Side-chain preferences of a nanobody against a CRM domain protein

The target is a CRM domain-containing protein from Lactobacillaceae. The site considered here spans helices and neighbouring loops, and mixes nonpolar surface with several acidic side chains and an arginine.

Target sequence: MITGKQKRYLKAQAHSMRPVFQIGKEGLTDEWFEQVGHALEKRELLKVNVLQGAMLEAKEAAAAITANSEITVVQVIGHVLVLYRQAQDPKNRQISTSLQKITQHKR

The binder is a nanobody with this starting sequence: QLQLQESGPGLVKPSETLSLTCTVSGGSISKFYGLWGWIRQPPGKGLEWIGHINRSGNPKYNPSLENRVTISVDTSKNQFSLKLSSVTAADTAVYYCARIIVYPGRELIVLILYRGQGTLVTVSS

Predicted structure:
Amino acid sequence: MITGKQKRYLKAQAHSMRPVFQIGKEGLTDEWFEQVGHALEKRELLKVNVLQGAMLEAKEAAAAITANSEITVVQVIGHVLVLYRQAQDPKNRQISTSLQKITQHKR
Amino acid sequence: QLQLQESGPGLVKPSETLSLTCTVSGGSISKFYGLWGWIRQPPGKGLEWIGHINRSGNPKYNPSLENRVTISVDTSKNQFSLKLSSVTAADTAVYYCARIIVYPGRELIVLILYRGQGTLVTVSS
């Protein structure tokens, strides 16, 4: 779905962000996906932190997020995941709008 | 609270297609970000994951069954369905529809959050 150039853009945009959600002992629940999904609808890009003691390592959590949802895992940095999803409301589409301008044809 | 109910014929002839529908109530398939699955339990055996589908209609199937299985979703009816073609006696089982979370890895781990009561489907002449 996203190109390597688009992925680099998302990583750059996320660089200074702090994690806003956590994955803990209960792992990935319906409540977790709902909270993160609502946040992604507003922000399109955010970080989550996999807590020490969680049942999943970060790479496992990334695989589970990809398997269970429409969320893109942009990057895994230690215990932190960078997550992206295009907003459905056009008013919230700022990062995704910039991302669409980055295509393979520009090179 | 989310409720799931299986429906469909309980008797299917060998070589024909097993067809089941899951009706979801107490929640909306179109509003969930997760997965809707089909699972079965053959007599005297453990649960077997058949496959699942998300609200956008993107399915994933158990590799052992994938050439015979189709899962689809109809969000307007709040239903999802299973078709299993070319059935044999080995497909006799209790079939469950479920709301699931999957943990991929060397072995797929399927966590069942909600499921129906199950429906027995017998494949017999």

Residues are numbered sequentially along each chain, not by an antibody scheme. Every structure and effect described here comes from computational prediction rather than measurement.

At the start, the binder's CDR1 rests Tyr33 against target Arg85 and Leu35 against target Asn68. In CDR2, Arg55 forms a salt bridge and Ser56 a hydrogen bond with target Glu70. In CDR3, Arg99 pairs with target Asp30, while Ile101 through Pro104 cover a largely nonpolar patch.

The first design changes binder Tyr33 to His and Leu35 to Ile, which is predicted neither to help nor to hurt binding. Histidine only grazes target Phe33, Glu34 and Arg85, while isoleucine keeps the contact with target Asn68. Binder Ser56 gains a backbone hydrogen bond to target Glu70, perhaps offsetting the looser packing. Neither substitution is kept.

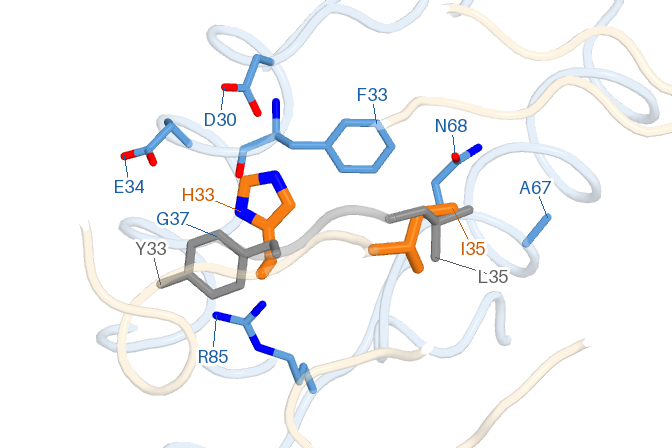
Tyr33 to His and Leu35 to Ile near target Phe33, Glu34, Asn68 and Arg85, with old side chains in gray, new ones in orange and target residues in blue. Dashes in these pictures mark polar contacts in a single prediction; only those that persist from model to model count as bonds in the text.

Upon changing binder Pro104 to Val and Leu113 to Arg, the complex is predicted to form far less readily. Proline lay against target Ala63, Ala64 and Ala67, whereas leucine hardly reached target Asp30. The variant has no reliably modelled position on the target, and the loss cannot be assigned to either substitution alone.

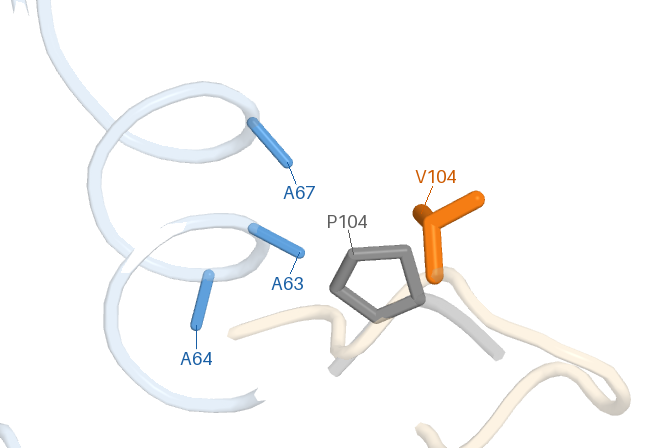
Pro104 to Val beside target Ala63, Ala64 and Ala67.

In the Tyr103 to His variant of the binder, predicted binding is far weaker than in the starting design. Tyrosine lay against target Leu56 and Ala64, and no dependable arrangement emerges with histidine. A smaller, more polar ring probably covers this nonpolar surface poorly.

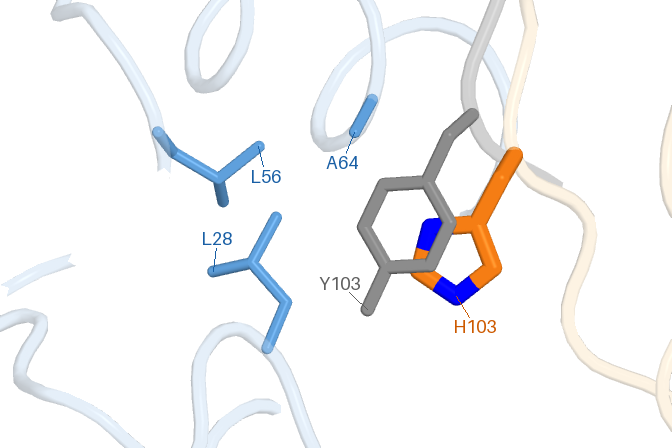
Tyr103 to His beside target Leu28, Leu56 and Ala64.

For binder Pro104 to Gly, the computed verdict is strongly unfavorable. Again the binder cannot be placed with confidence. Glycine removes the ring that met the three target alanines and also frees the backbone, so lost packing and a more flexible loop may both contribute.

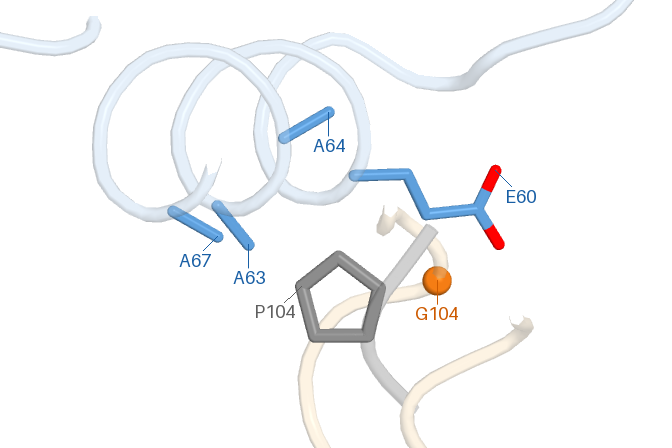
Pro104 to Gly beside target Glu60, Ala63, Ala64 and Ala67.

With binder Gly34 to Ala, predicted binding is sharply up. Both residues only brush target Asn68, so their own contacts do not explain the gain. Nearby, however, binder Phe32 gains packing against target Gly37 and Glu70 and a backbone-to-backbone hydrogen bond with the latter. Binder Tyr33 leaves target Arg85, and binder Ile101 leaves target Thr29. Alanine restricts the backbone more than glycine and may favor a CDR1 shape that seats Phe32. This becomes the best design so far, and Ala34 is carried forward.

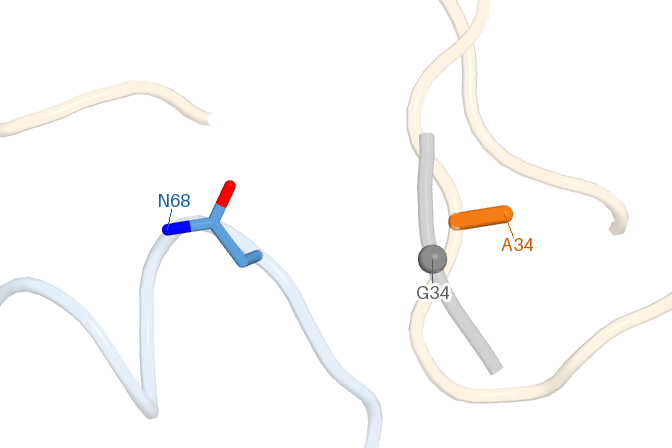
Gly34 to Ala beside target Asn68.

Changing Arg55 to Lys and Ile100 to Leu leaves the binder with weaker predicted binding than the Ala34 design. Lysine keeps the salt bridge to target Glu70, adds packing there and stays near the like charge of target Arg85. Leucine, like isoleucine, scarcely meets target Asn68. These contacts offer no clear reason for the decline.

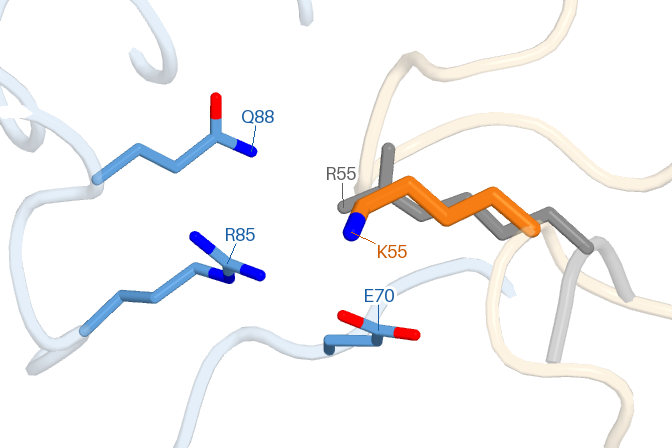
Arg55 to Lys beside target Glu70, Arg85 and Gln88.

The next design combines binder Phe32 to Leu with Arg55 to Glu, which is predicted to hurt binding. Phenylalanine sat among target Phe33, Gly37, Glu70, Ile71 and Arg85, but leucine lies against target Gln88 instead. Binder Tyr33 shifts from target Asp30 and Glu34 toward Gly37, Ser69 and Ile71. Glutamate trades the salt bridge with target Glu70 for one with Arg85, a sensible charge pairing that apparently does not make up for what is lost.

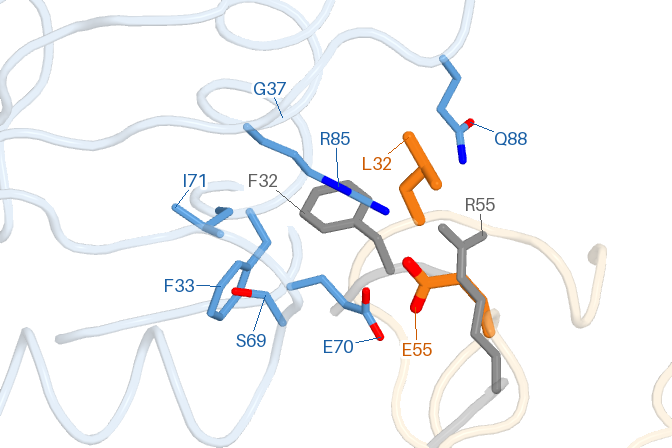
Phe32 to Leu and Arg55 to Glu near target Phe33, Glu70, Ile71, Arg85 and Gln88.

Upon changing binder Phe32 to Tyr and Tyr103 to Thr, the complex is expected to form much less readily. No trustworthy bound structure results. One substitution adds a hydroxyl to a well-surrounded ring, and the other removes the ring that covered target Leu56 and Ala64. Either could be responsible.

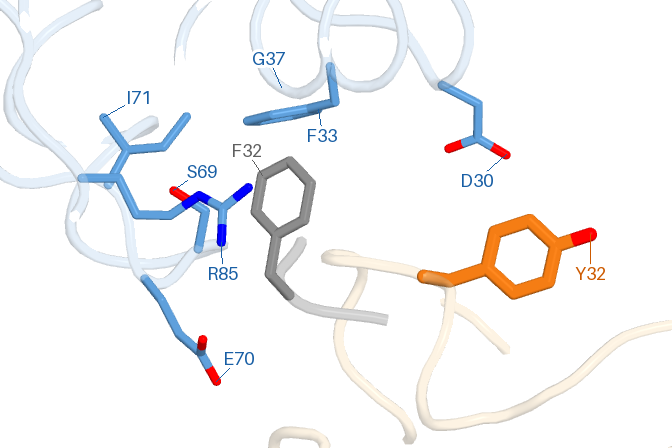
Phe32 to Tyr, with the variant laid onto the earlier design's pose, near target Phe33, Gly37, Glu70, Ile71 and Arg85.

In the variant with binder Tyr33 to Phe and Tyr103 to Phe, modelled binding is weaker than in the best design so far. The ring at 33 still lies against target Asp30, Phe33 and Glu34 and also reaches Ser69, but loses its hydrogen bond to Glu34. The ring at 103 keeps target Ala64 and loses Leu56. At least one of the two hydroxyls therefore seems useful.

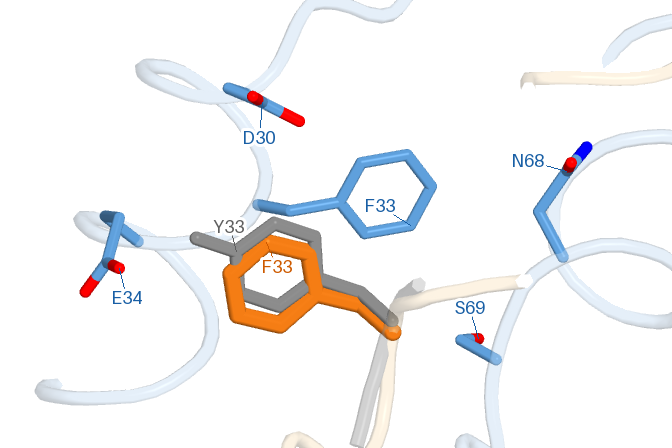
Binder Tyr33 to Phe beside target Asp30, Phe33, Glu34 and Ser69.

For binder Tyr33 to His with Val102 to Met, the predicted verdict is strongly unfavorable. Histidine keeps target Phe33 and Glu34 as packing partners but loses Asp30 and the hydrogen bond to Glu34. Methionine preserves the backbone hydrogen bond to target Asn68. Elsewhere, binder Phe32 loses its packing with target Glu70, and binder Tyr103 with target Ala64, suggesting that the pair disturbs both loops.

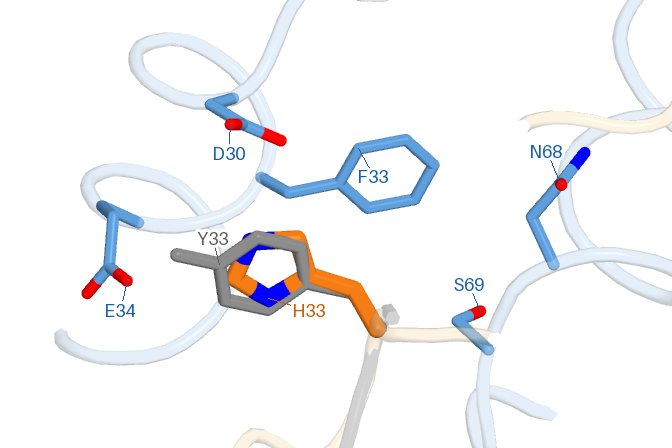
Tyr33 to His beside target Asp30, Phe33 and Glu34.

With binder Phe32 to Tyr alone, predicted binding is sharply down. Tyrosine holds no consistent contact with the target, and neighbouring binder Tyr33 loses its hold on target Asp30 and Glu34. The surface around target Phe33, Gly37 and Ile71 may have no suitable place for a hydroxyl at the ring tip. This substitution could by itself account for the earlier loss when it was paired with Tyr103 to Thr.

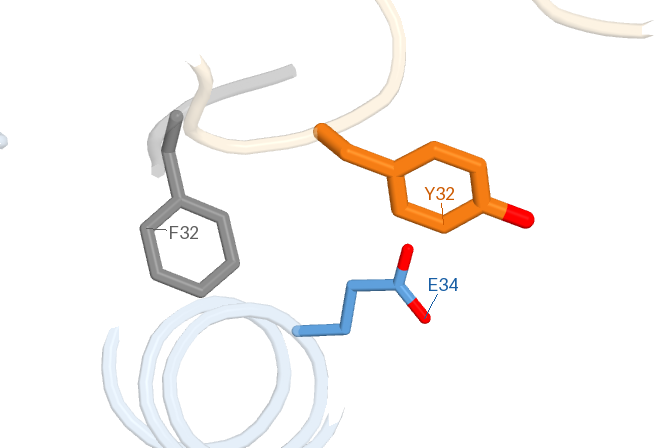
Phe32 to Tyr, with the old binder laid onto the new pose, and target Glu34.

Changing Val102 to Ile leaves a binder predicted to bind about as well as the best design so far. The backbone hydrogen bond to target Asn68 persists, as it can with different side chains, and added packing against target Ala67 brings no evident benefit. Valine is retained.

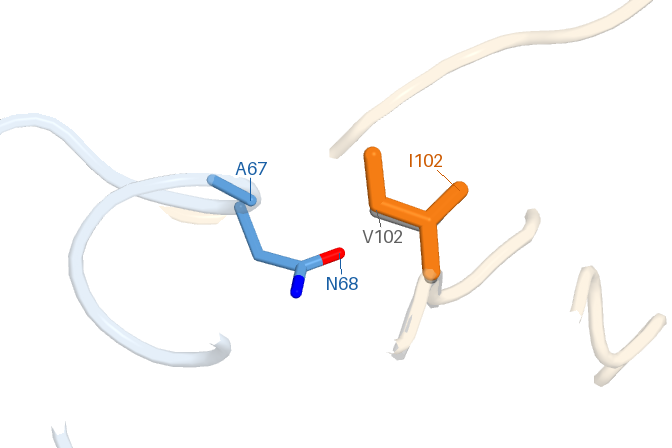
Val102 to Ile beside target Ala67 and Asn68.

Another design changes binder Phe32 to Lys, which is predicted to hurt binding greatly. Lysine gives up the ring's packing and the backbone bond to target Glu70. It hydrogen bonds to target Gln88 but brings a positive charge close to target Arg85, and binder Tyr33 loses its hydrogen bond to target Glu34. Lost nonpolar contact and charge repulsion are both plausible causes.

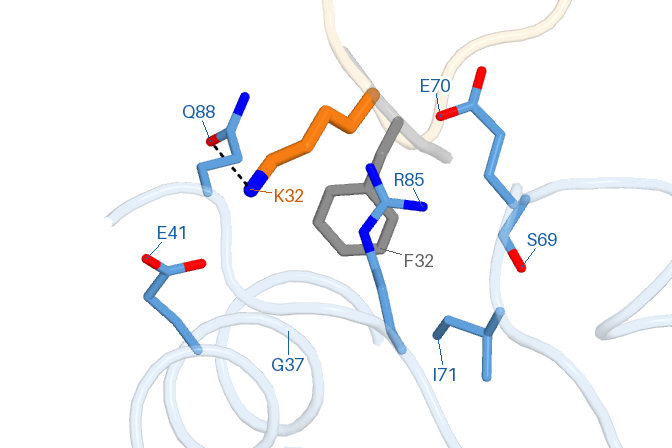
Phe32 to Lys near target Gly37, Glu70, Arg85 and Gln88.

Upon changing binder Arg99 to Ser, the complex is predicted to form less readily. Short, uncharged serine cannot replace the salt bridge to target Asp30 and finds no lasting partner. Binder Tyr33 also loses contact with that aspartate. New contacts from binder Ile101, Tyr103 and Leu113, to target Thr29, Leu28 and Asp30 respectively, apparently do not compensate.

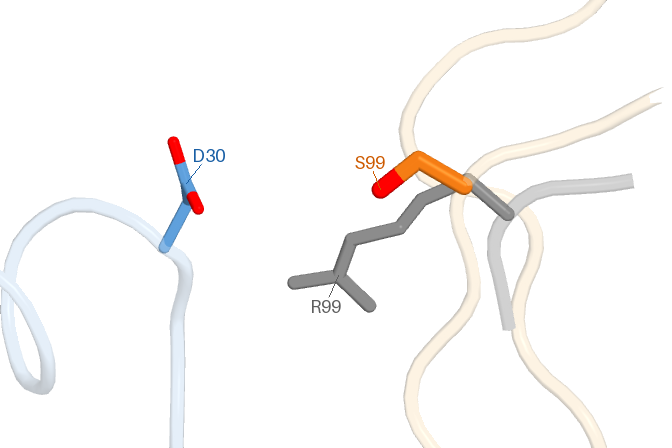
Arg99 to Ser beside target Asp30.

In the variant with binder Phe32 to Trp and Ile101 to Arg, predicted binding is stronger than in the best design so far. Tryptophan keeps phenylalanine's packing partners and adds target Ser69, although the backbone bond to target Glu70 is gone. Isoleucine only skimmed target Leu28 and Asn68. Arginine lies along target Leu28, Thr29 and Phe33, hydrogen bonds to the Leu28 backbone and forms a salt bridge with Asp30. Its long stem and charged tip seem well matched to this acidic edge, but neither substitution is tested alone. Both are carried forward in the new best design so far.

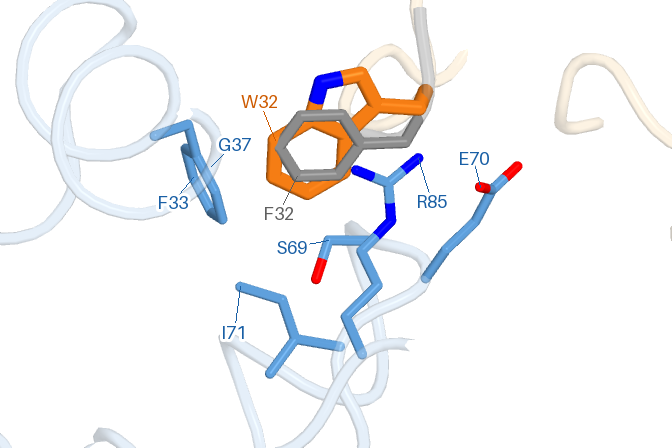
Phe32 to Trp among target Phe33, Gly37, Ser69, Glu70, Ile71 and Arg85.

For binder Tyr33 to His with Pro104 to Met, the computed verdict is unfavorable. Here histidine keeps a hydrogen bond to target Glu34, though its packing shifts from that residue to Ser69. Methionine reaches only Ala63 of the three target alanines, and binder Arg101 loses packing against target Leu28. Poorer coverage of the alanines would fit the other proline replacements, but histidine may contribute too.

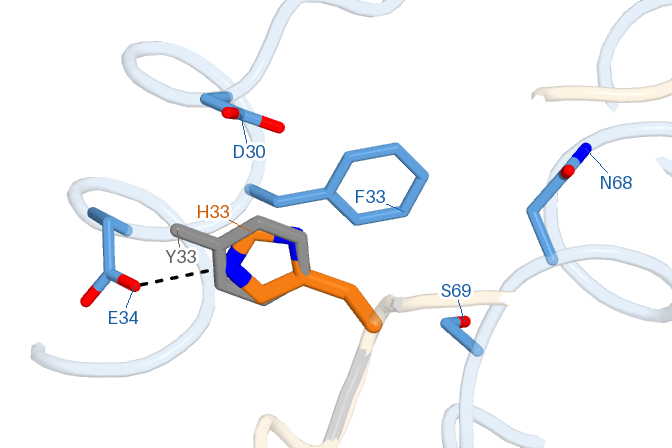
Tyr33 to His beside target Asp30, Phe33, Glu34 and Ser69.

With binder Trp32 to His, predicted binding is down. Histidine still meets target Glu70, Ile71 and Arg85 and adds a hydrogen bond to Arg85, but no longer reaches Phe33, Gly37 or Ser69. Broad nonpolar coverage seems to be worth more here than the added polar bond.

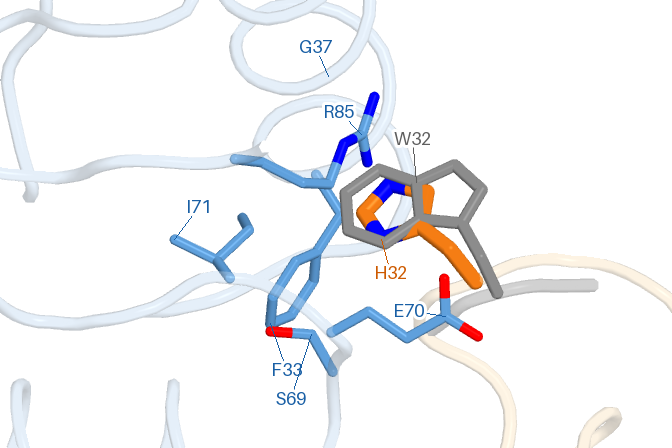
Trp32 to His among target Phe33, Gly37, Ser69, Glu70, Ile71 and Arg85.

The best design overall carries Phe32 to Trp, Gly34 to Ala and Ile101 to Arg. It is predicted to bind far better than the starting nanobody, and its interface is modelled with confidence.

Its sequence is: QLQLQESGPGLVKPSETLSLTCTVSGGSISKWYALWGWIRQPPGKGLEWIGHINRSGNPKYNPSLENRVTISVDTSKNQFSLKLSSVTAADTAVYYCARIRVYPGRELIVLILYRGQGTLVTVSS

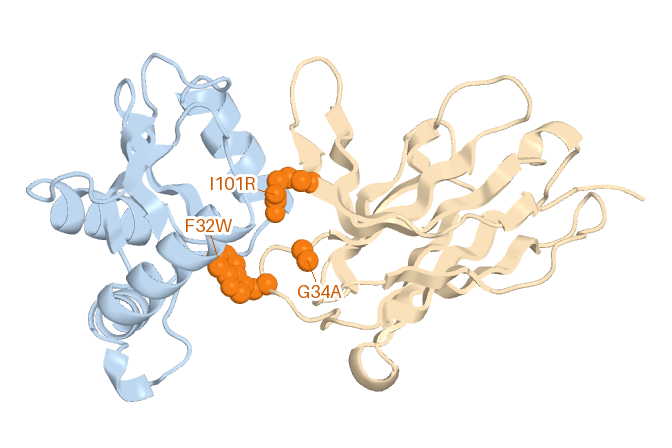
The whole final complex, with the target in pale blue, the binder in pale orange and the side chains that differ from the start as orange spheres.

Against this target, the predictions favor a large, mostly nonpolar aromatic ring at binder position 32, Phe or Trp, set among target Phe33, Gly37, Glu70, Ile71 and Arg85. Ala is preferred to Gly at binder position 34, probably because it helps present that ring, and Tyr at 33 offers both packing and a hydrogen bond to target Glu34. The target's acids are well served by arginines, with binder positions 99 and 101 facing Asp30 and 55 facing Glu70, although only Arg99 is tested in isolation. Binder Tyr103 and Pro104 suit the nonpolar patch of target Leu56, Ala63, Ala64 and Ala67, while position 102 holds target Asn68 through a backbone hydrogen bond and accepts Val or Ile.

In the binder, the predictions disfavor Tyr, Lys or His at 32, Ser at 99, His at 103 and Gly at 104. Every paired design that replaces Arg55, Tyr103 or Pro104 also fares worse, though the cause there is less certain. Above all, they favor keeping the binder's rings broadly packed against the target over exchanging that packing for an isolated polar contact.